# Side-chain replacements in a minibinder against a Vibrio acyl-homoserine-lactone synthase

The target was a Vibrio acyl-homoserine-lactone synthase, an enzyme that makes quorum-sensing signals. Its binding site combined an N-terminal strand with neighbouring helices bearing both hydrophobic and charged side chains.

Target sequence, possibly a single domain: MEPVVYIRKYAELSEKQKYEMHTLRYDVFVRRLGWSLNTENQLDIDEYDRPDATFIVIEYQNRVVACWRLLHADTPYMLKHTFPELLQGESFDSHQTIELSRFAVDRKVSKQAPHINFTELLFYLVVQYGFEKGYSDFITPTTTGIERIMRHVGIPNQRIGDGKIRMLEHTKSVALRVPINEALRNWFTNTSINQHRLDRAS

Starting binder, 73 residues: MDIDFSDIDLSVLKDYDIEMHFGPDNIRIVAKDKDGNEVTATAKRNNGIGYSLASAMLRLQAKVARARRRRSR

Predicted complex (target, then binder):
Amino acid sequence: MEPVVYIRKYAELSEKQKYEMHTLRYDVFVRRLGWSLNTENQLDIDEYDRPDATFIVIEYQNRVVACWRLLHADTPYMLKHTFPELLQGESFDSHQTIELSRFAVDRKVSKQAPHINFTELLFYLVVQYGFEKGYSDFITPTTTGIERIMRHVGIPNQRIGDGKIRMLEHTKSVALRVPINEALRNWFTNTSINQHRLDRAS
Amino acid sequence: MDIDFSDIDLSVLKDYDIEMHFGPDNIRIVAKDKDGNEVTATAKRNNGIGYSLASAMLRLQAKVARARRRRSR
């Protein structure tokens, strides 16, 4: 069965999709990362899961296996209202900025389907979304682990605020900015071109 | 040939909801507007996922633009 991607407002996700996404987020943030979230029935739901918030949701074998939340910075977002210590008062053109939060991938399904890299797929999808909608920047509170993966795959990014790593809920965390510019566009196209050329040459 | 995203205007897709199906040989992308109108484009997967997405989005953009011209007026 092939993966299916949905890019939808929360209000337009099915009840099954919502349930499975919130369960996946609970498994990632509460069970694995040890975050002390105020959860009920093993579901990670917070105040940013608004009807108008945008989500990337990936289904594989009829289950939600990956997701990422996109919050327009003209609306409440986590760096400003939950983790201001990562932002250190830095401001952005809120009209042109999207915050990414709640990156989650099902590790068990990823191991069972090694031909599908759901993390890289989420990166490609969110980058395409940014160009499609005409935004200028992504910002994100994230882990140093995700920062390392972004650096490894070559996504241009920089720490914002004072750049210091903070321990948030037992997790080494940073705030990153990803400009939606020519360098990111070159990453998007050149990565696929380079992989294609290497595969054909070997 | 390489696709140059720097010259592409994807703004015609701004008001569409996107759904993507990753098949063994191709990617199929579906754009749905608020009125339920649907436009579909495909691209081969054998060129890497980023290139395949770019190709499918370019084809989708062209189809959406043509469909909007036919419906407008």

All structures and outcomes described here were computed rather than measured, and real binding may differ.

In the starting model, the binder's first strand paired with target P3, V5 and I7 through backbone hydrogen bonds. Its helix lay against target L121, Y124 and Q128, and its N-terminal loop reached target E132, K133 and the surface around F188. Each trial modified the best design so far, called the current lead, and was compared with it.

## Trial 1: F5Q

Binder F5, which rested against target R185, F188 and T189, became glutamine. The predicted grip neither tightened nor loosened, and the starting design was retained. Q5 only grazed target E182, R185, N186 and T189, so the contacts did not explain why the lost packing was tolerated.

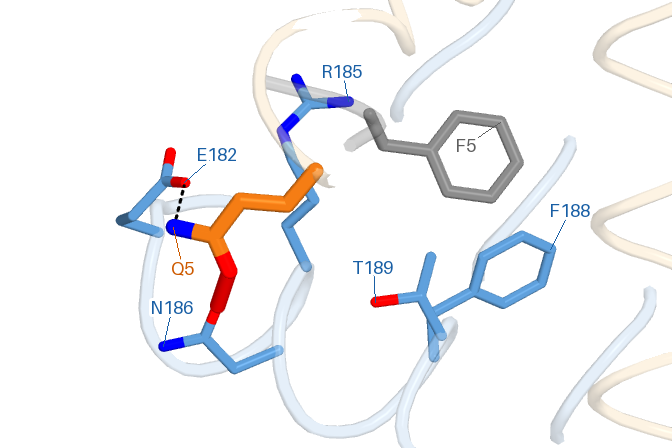
F5Q near target E182, R185, N186, F188 and T189, with the old side chain gray, the new one orange and target residues blue. Throughout, dashed lines are the polar contacts of just the one model drawn; a bond that most other predictions lack is treated as absent in the text.

## Trial 2: I8F

Binder I8, which had no stable target contact, became phenylalanine. The predicted consequence for complex formation was a large gain, and the variant became the current lead. F8 packed against target E132. Binder F5 and L10 gained contacts with target F131 and K133, respectively, and binder R28 formed a salt bridge with target E2. Meanwhile, binder E19 lost its salt bridge to target R8, and binder M57 left target Q128. The larger ring probably helped seat the loop.

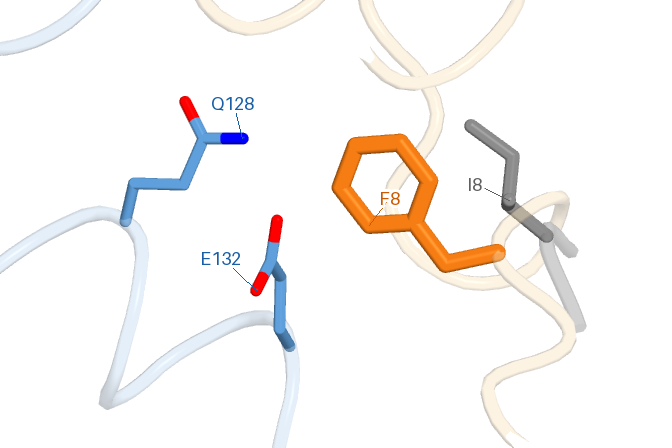
I8F near target Q128 and E132, with the old binder superimposed on the new pose.

## Trial 3: F5Q+L53F

Binder F5 had touched target F131, R185 and F188, while binder L53 had touched target Q128. With both replaced, predicted binding deteriorated sharply, and the pair was discarded. The variant could not be placed reliably on the target. Either replacement might have been responsible, since F5Q had been tolerated only before F5 reached F131.

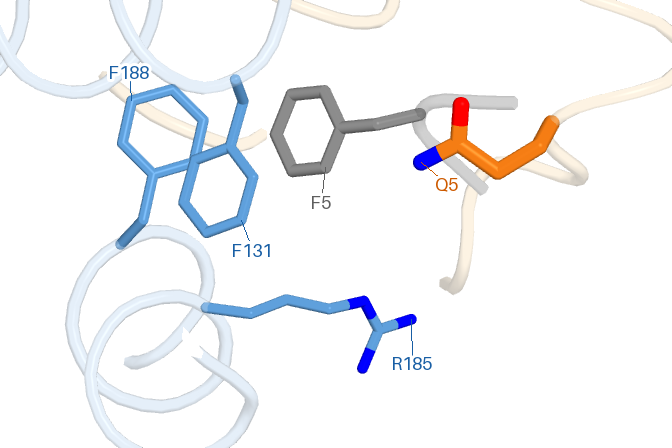
F5Q superimposed on the earlier pose, near target F131, R185 and F188.

## Trial 4: G23T

Binder G23, a loop residue that brushed target E2 and H115, became threonine. The modelled grip loosened greatly, so glycine stayed. T23 only grazed E2, and although binder F22 gained packing against target P3, binder R28 lost its salt bridge to E2. The loop may have needed a backbone shape that glycine adopts more easily.

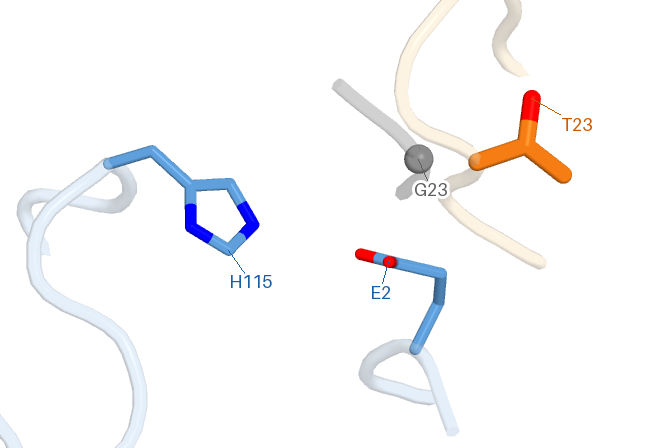
G23T beside target E2 and H115.

## Trial 5: H21R

Binder H21, which lay against target E2 and V4, became arginine. The computed consequence was a loss in complex formation, and histidine was kept. R21 held only the V4 contact, and the salt bridge from binder R28 to E2 disappeared. The compact ring perhaps fitted better than a long, flexible chain, despite the nearby negative charge.

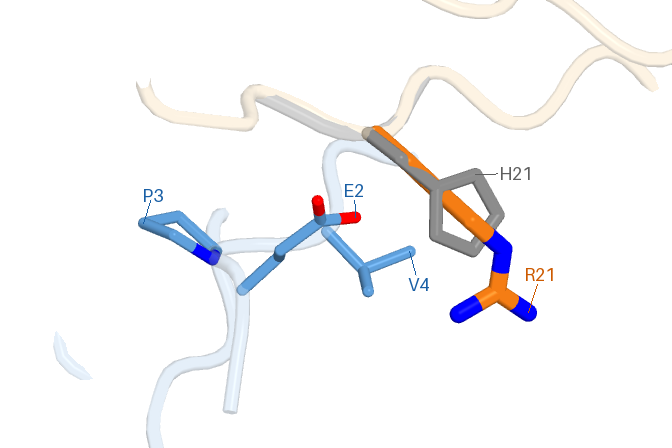
H21R beside target E2, P3 and V4.

## Trial 6: I49L

Binder I49, a helix residue in contact with target Y124, became leucine. Predicted binding improved, and the replacement joined I8F in the current lead. L49 touched target L121 as well as Y124. Moving the side-chain branch one carbon outward probably gave a closer fit to this hydrophobic patch without adding bulk.

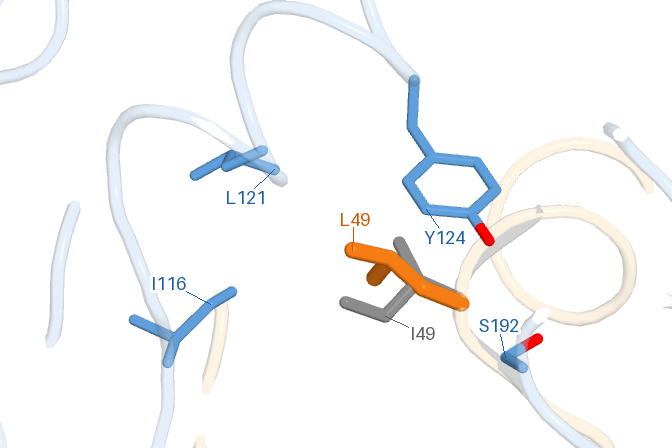
I49L with target I116, L121, Y124 and S192.

## Trial 7: M20I+A54E

Binder M20 had met target V5 through both backbone pairing and packing, while binder A54 had made a backbone hydrogen bond to target Q128. The double variant's predicted grip was far looser, and it was set aside. No dependable bound arrangement emerged. Branching at position 20 or added size and charge at 54 could have disturbed the fit, but the effects were not separated.

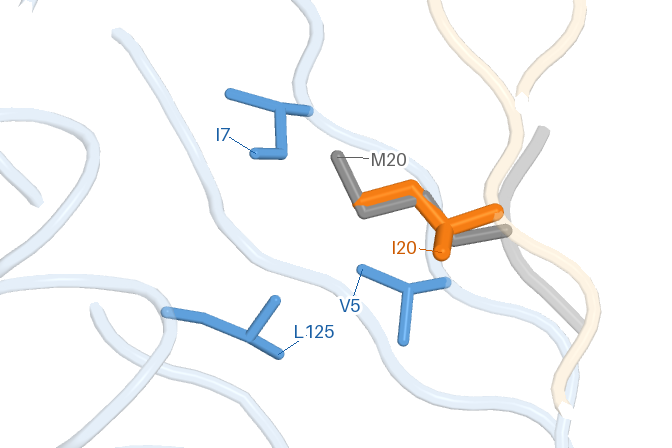
M20I with target V5, I7 and L125.

## Trial 8: L53H

Binder L53, now resting against target L125 and Q128, became histidine. The expected effect on complex formation was a large loss, so leucine remained. The model found no convincing placement for the variant. A polar ring was probably a poor substitute for leucine beside hydrophobic L125.

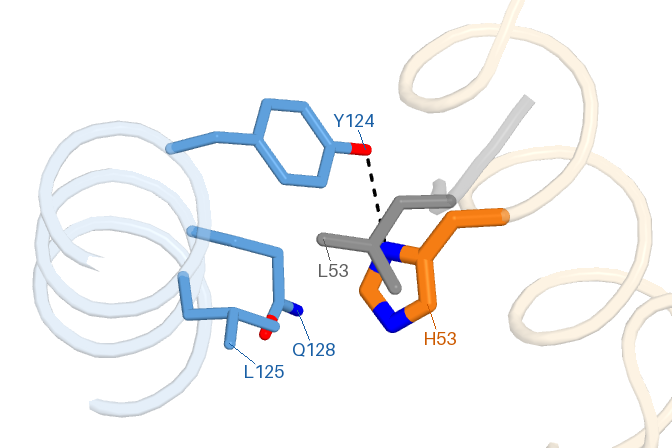
L53H with target Y124, L125 and Q128.

## Trial 9: L10P+D17K

Binder L10 had packed against target E132 and K133, while binder D17 had only brushed target R8. Binding was predicted to improve, and both replacements entered the current lead. P10 kept the K133 contact, and K17 lay against target R8 and E12. Binder I18 gained backbone pairing with target I7, and binder E19 and M20 gained packing against target V4 and L125, respectively. Backbone hydrogen bonds from binder F22 to target H115 and binder A54 to target Q128 were lost.

Proline may have stiffened the loop, or removing aspartate may have eased repulsion from E12. Neither replacement could be credited alone.

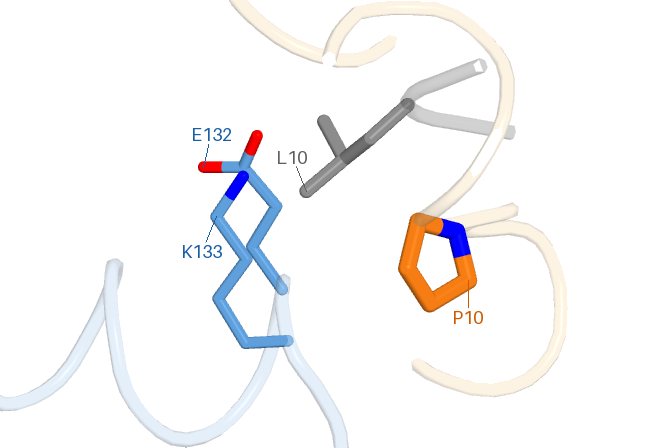
L10P beside target E132 and K133.

## Trial 10: I18D+G23R

The backbone of binder I18 had hydrogen-bonded to target I7 and R8, while binder G23 had grazed target E2. The computed grip loosened greatly, and neither replacement was kept. The variant's position on the target was uncertain. Aspartate, a poor strand former, might have weakened the pairing, while losing glycine might have strained the loop.

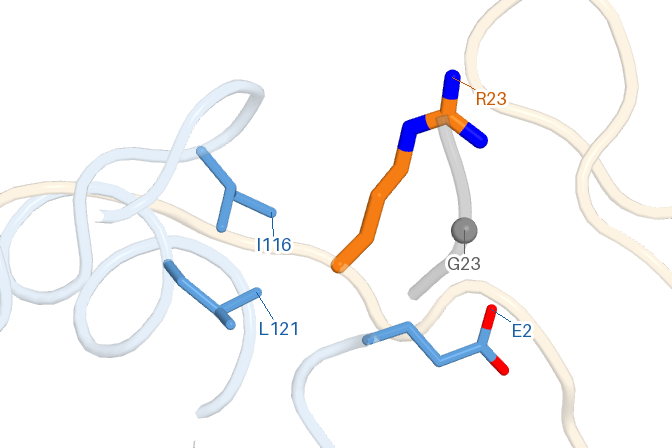
G23R superimposed on the earlier pose, near target E2, I116 and L121.

## Trial 11: K17W

Binder K17, which touched target R8 and E12, became tryptophan. This made essentially no difference to predicted complex formation, and lysine stayed. W17 kept both contacts and added a hydrogen bond to E12, while binder I3 gained packing against target T189. A positive charge therefore seemed unnecessary at position 17, and additional contacts did not guarantee an advantage.

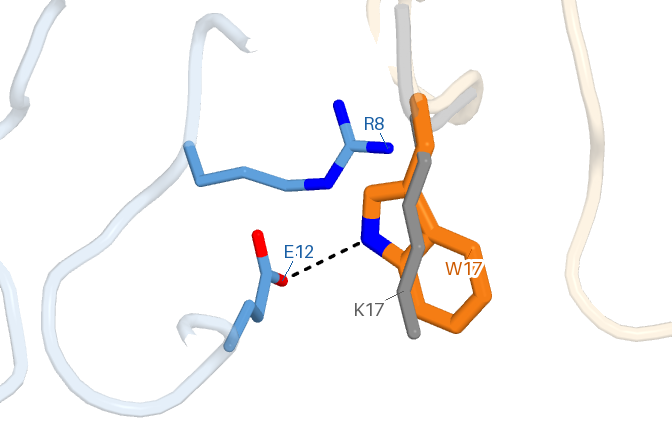
K17W beside target R8 and E12.

## Trial 12: L49G

Binder L49, by now nestled against target I116, L121 and Y124, became glycine. Modelled binding deteriorated severely, and leucine was retained. No reliable complex was obtained. Removing the side chain probably left the hydrophobic patch uncovered, and glycine may also have destabilized the binder's helix.

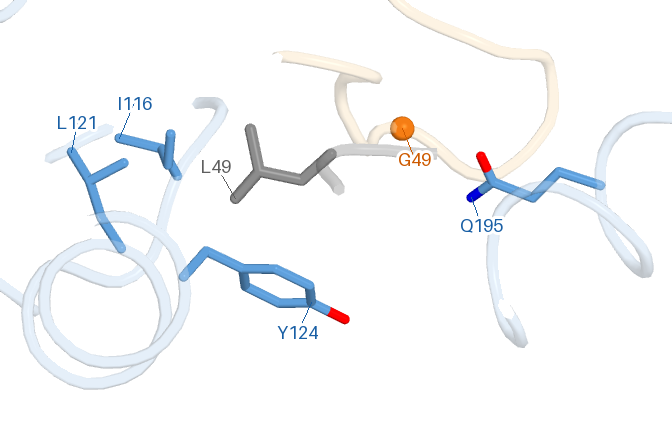
L49G superimposed on the earlier pose, near target I116, L121, Y124 and Q195.

## Trial 13: I18L+N46D

Binder I18 had made backbone hydrogen bonds to target I7 and R8, while binder N46 had skimmed target Q195 and D199. The predicted grip was about the same, leaving the current lead in place. L18 kept only the bond to R8, and D46 had no stable target contact. Binder M20 lost its packing against target L125, as did binder L53 against target Y124. These losses left the neutral outcome unexplained.

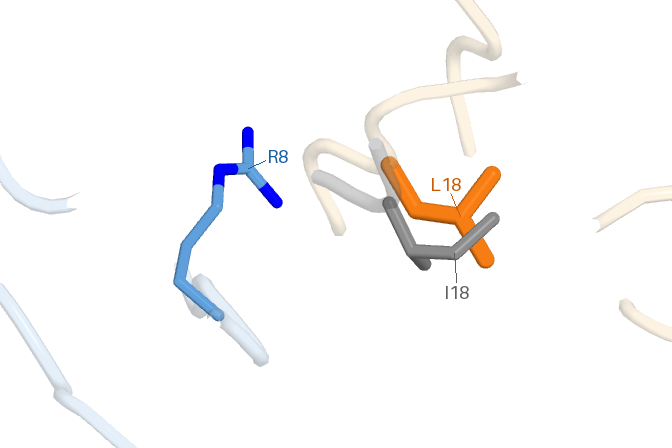
I18L beside target R8.

## Trial 14: I3P+N47Q

Binder I3 had formed a backbone hydrogen bond to target R185, while binder N47 had lightly touched target T191, H196 and D199. The pair made little difference to computed complex formation and was not adopted. Neither new residue maintained a target contact, suggesting that the original interactions had contributed little.

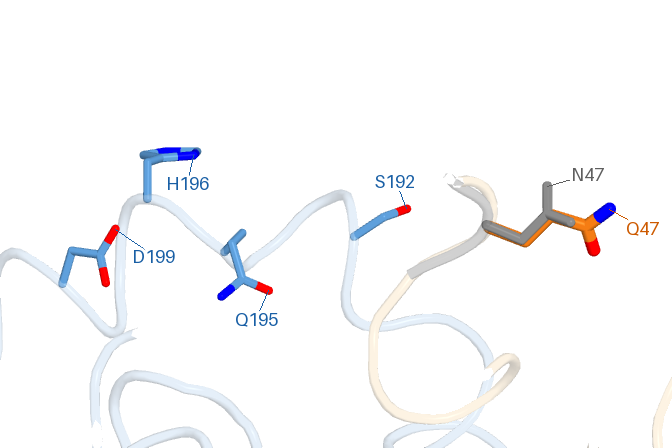
N47Q near target S192, Q195, H196 and D199.

## Trial 15: N47H

Binder N47, with its glancing contacts to target T191, H196 and D199, next became histidine. Predicted binding held steady, and asparagine stayed. H47 brushed only T191, consistent with a loop position at the margin of the interface.

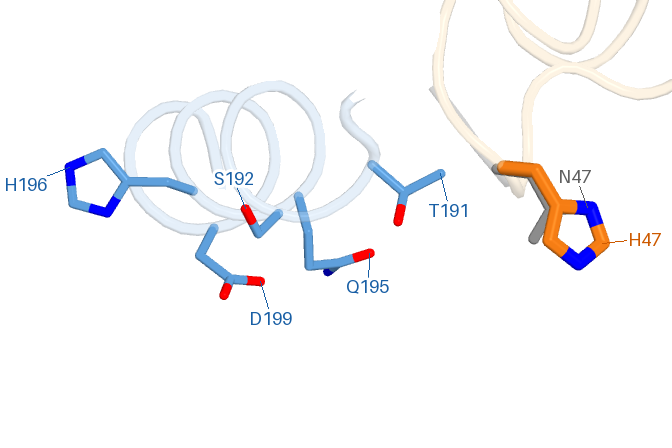
N47H near target T191, S192, Q195, H196 and D199.

## Trial 16: L53K

Binder L53, which sat against target Y124, L125 and Q128, became lysine. The modelled grip loosened greatly, and the replacement was dropped. The variant had no well-defined bound position. Placing a charge against this largely hydrophobic surface probably meant stripping water from it without supplying an opposite charge.

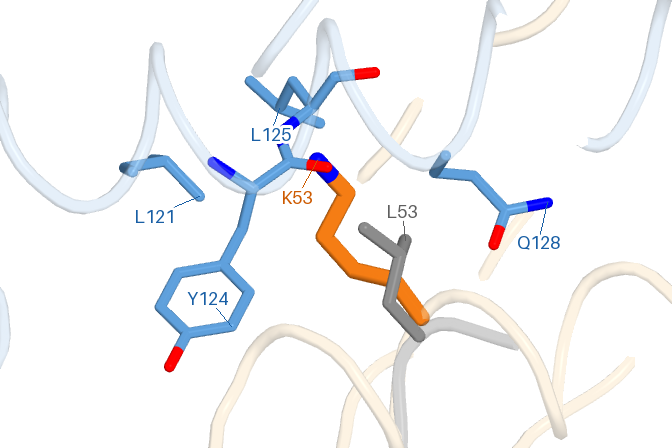
L53K superimposed on the earlier pose, near target L121, Y124, L125 and Q128.

## Trial 17: L53T

Threonine next replaced binder L53 at its contact with target Y124, L125 and Q128. The predicted consequence was a large loss in complex formation, so leucine stayed. T53 scarcely reached L125 and Q128. Binder A54 regained its backbone hydrogen bond to Q128, but binder M57 lost its packing there. Threonine was probably too short and polar to fill leucine's space.

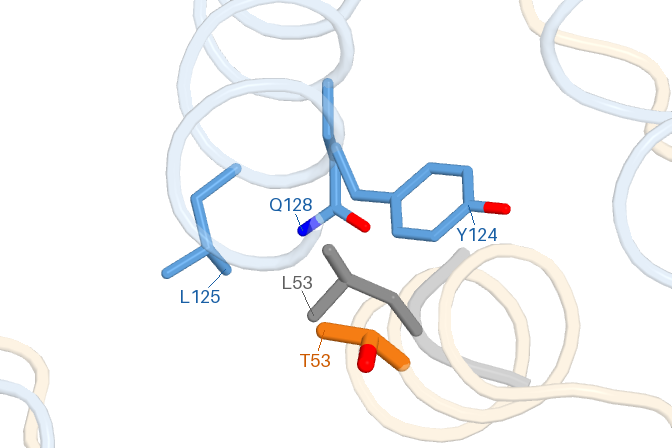
L53T with target Y124, L125 and Q128.

## Trial 18: N46D

Binder N46, which skimmed target Q195 and D199, became aspartate, this time alone. Binding was expected to hold steady, and the current lead was unchanged. D46 again made no lasting target contact, suggesting that this loop residue contributed little.

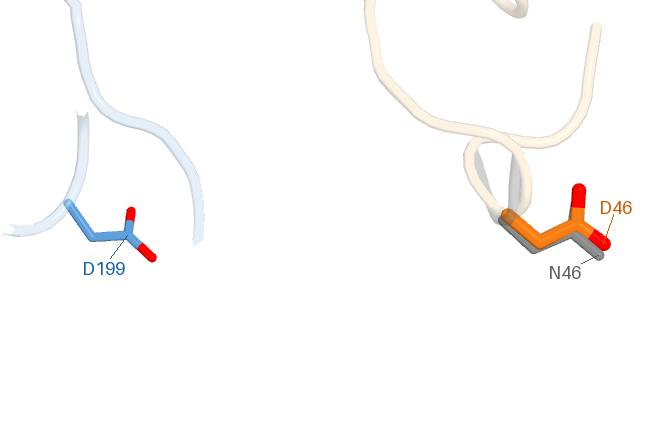
N46D near target D199.

## The final design: I8F+L10P+D17K+I49L

The best design overall was the one established in trial 9. It was predicted to bind far better than the starting design, and its interface was modelled with confidence.

Final sequence: MDIDFSDFDPSVLKDYKIEMHFGPDNIRIVAKDKDGNEVTATAKRNNGLGYSLASAMLRLQAKVARARRRRSR

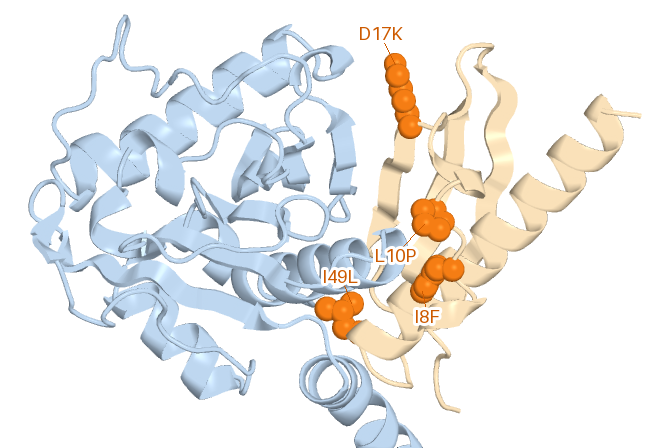
The final complex, with the target pale blue, the binder pale orange and the side chains from I8F, L10P, D17K and I49L as orange spheres.

## What the target favored in a binder

The predictions favored a binder strand paired with the target's N-terminal strand. Binder I18, M20 and F22 supplied the backbone hydrogen bonds, and the hydrophobic side chains of M20 and F22 together covered target V5, I116, L121 and L125. Histidine was preferred to arginine at binder position 21, and glycine strongly to threonine at 23.

On the binder's helix, the predictions favored leucine at both 49 and 53, facing the target surface formed by I116, L121, Y124, L125 and Q128. A medium-sized aliphatic side chain appeared to suit each position. Glycine at 49 and histidine, lysine or threonine at 53 were the clearest choices to avoid. F5Q+L53F, M20I+A54E and I18D+G23R were also strongly disfavored as pairs.

In the binder's N-terminal loop, phenylalanine at 8, against target E132, brought the largest predicted gain. Proline at 10 and lysine at 17 were favored together, although tryptophan served about equally well at 17. Binder positions 3, 46 and 47 tolerated the replacements tried but offered no predicted benefit.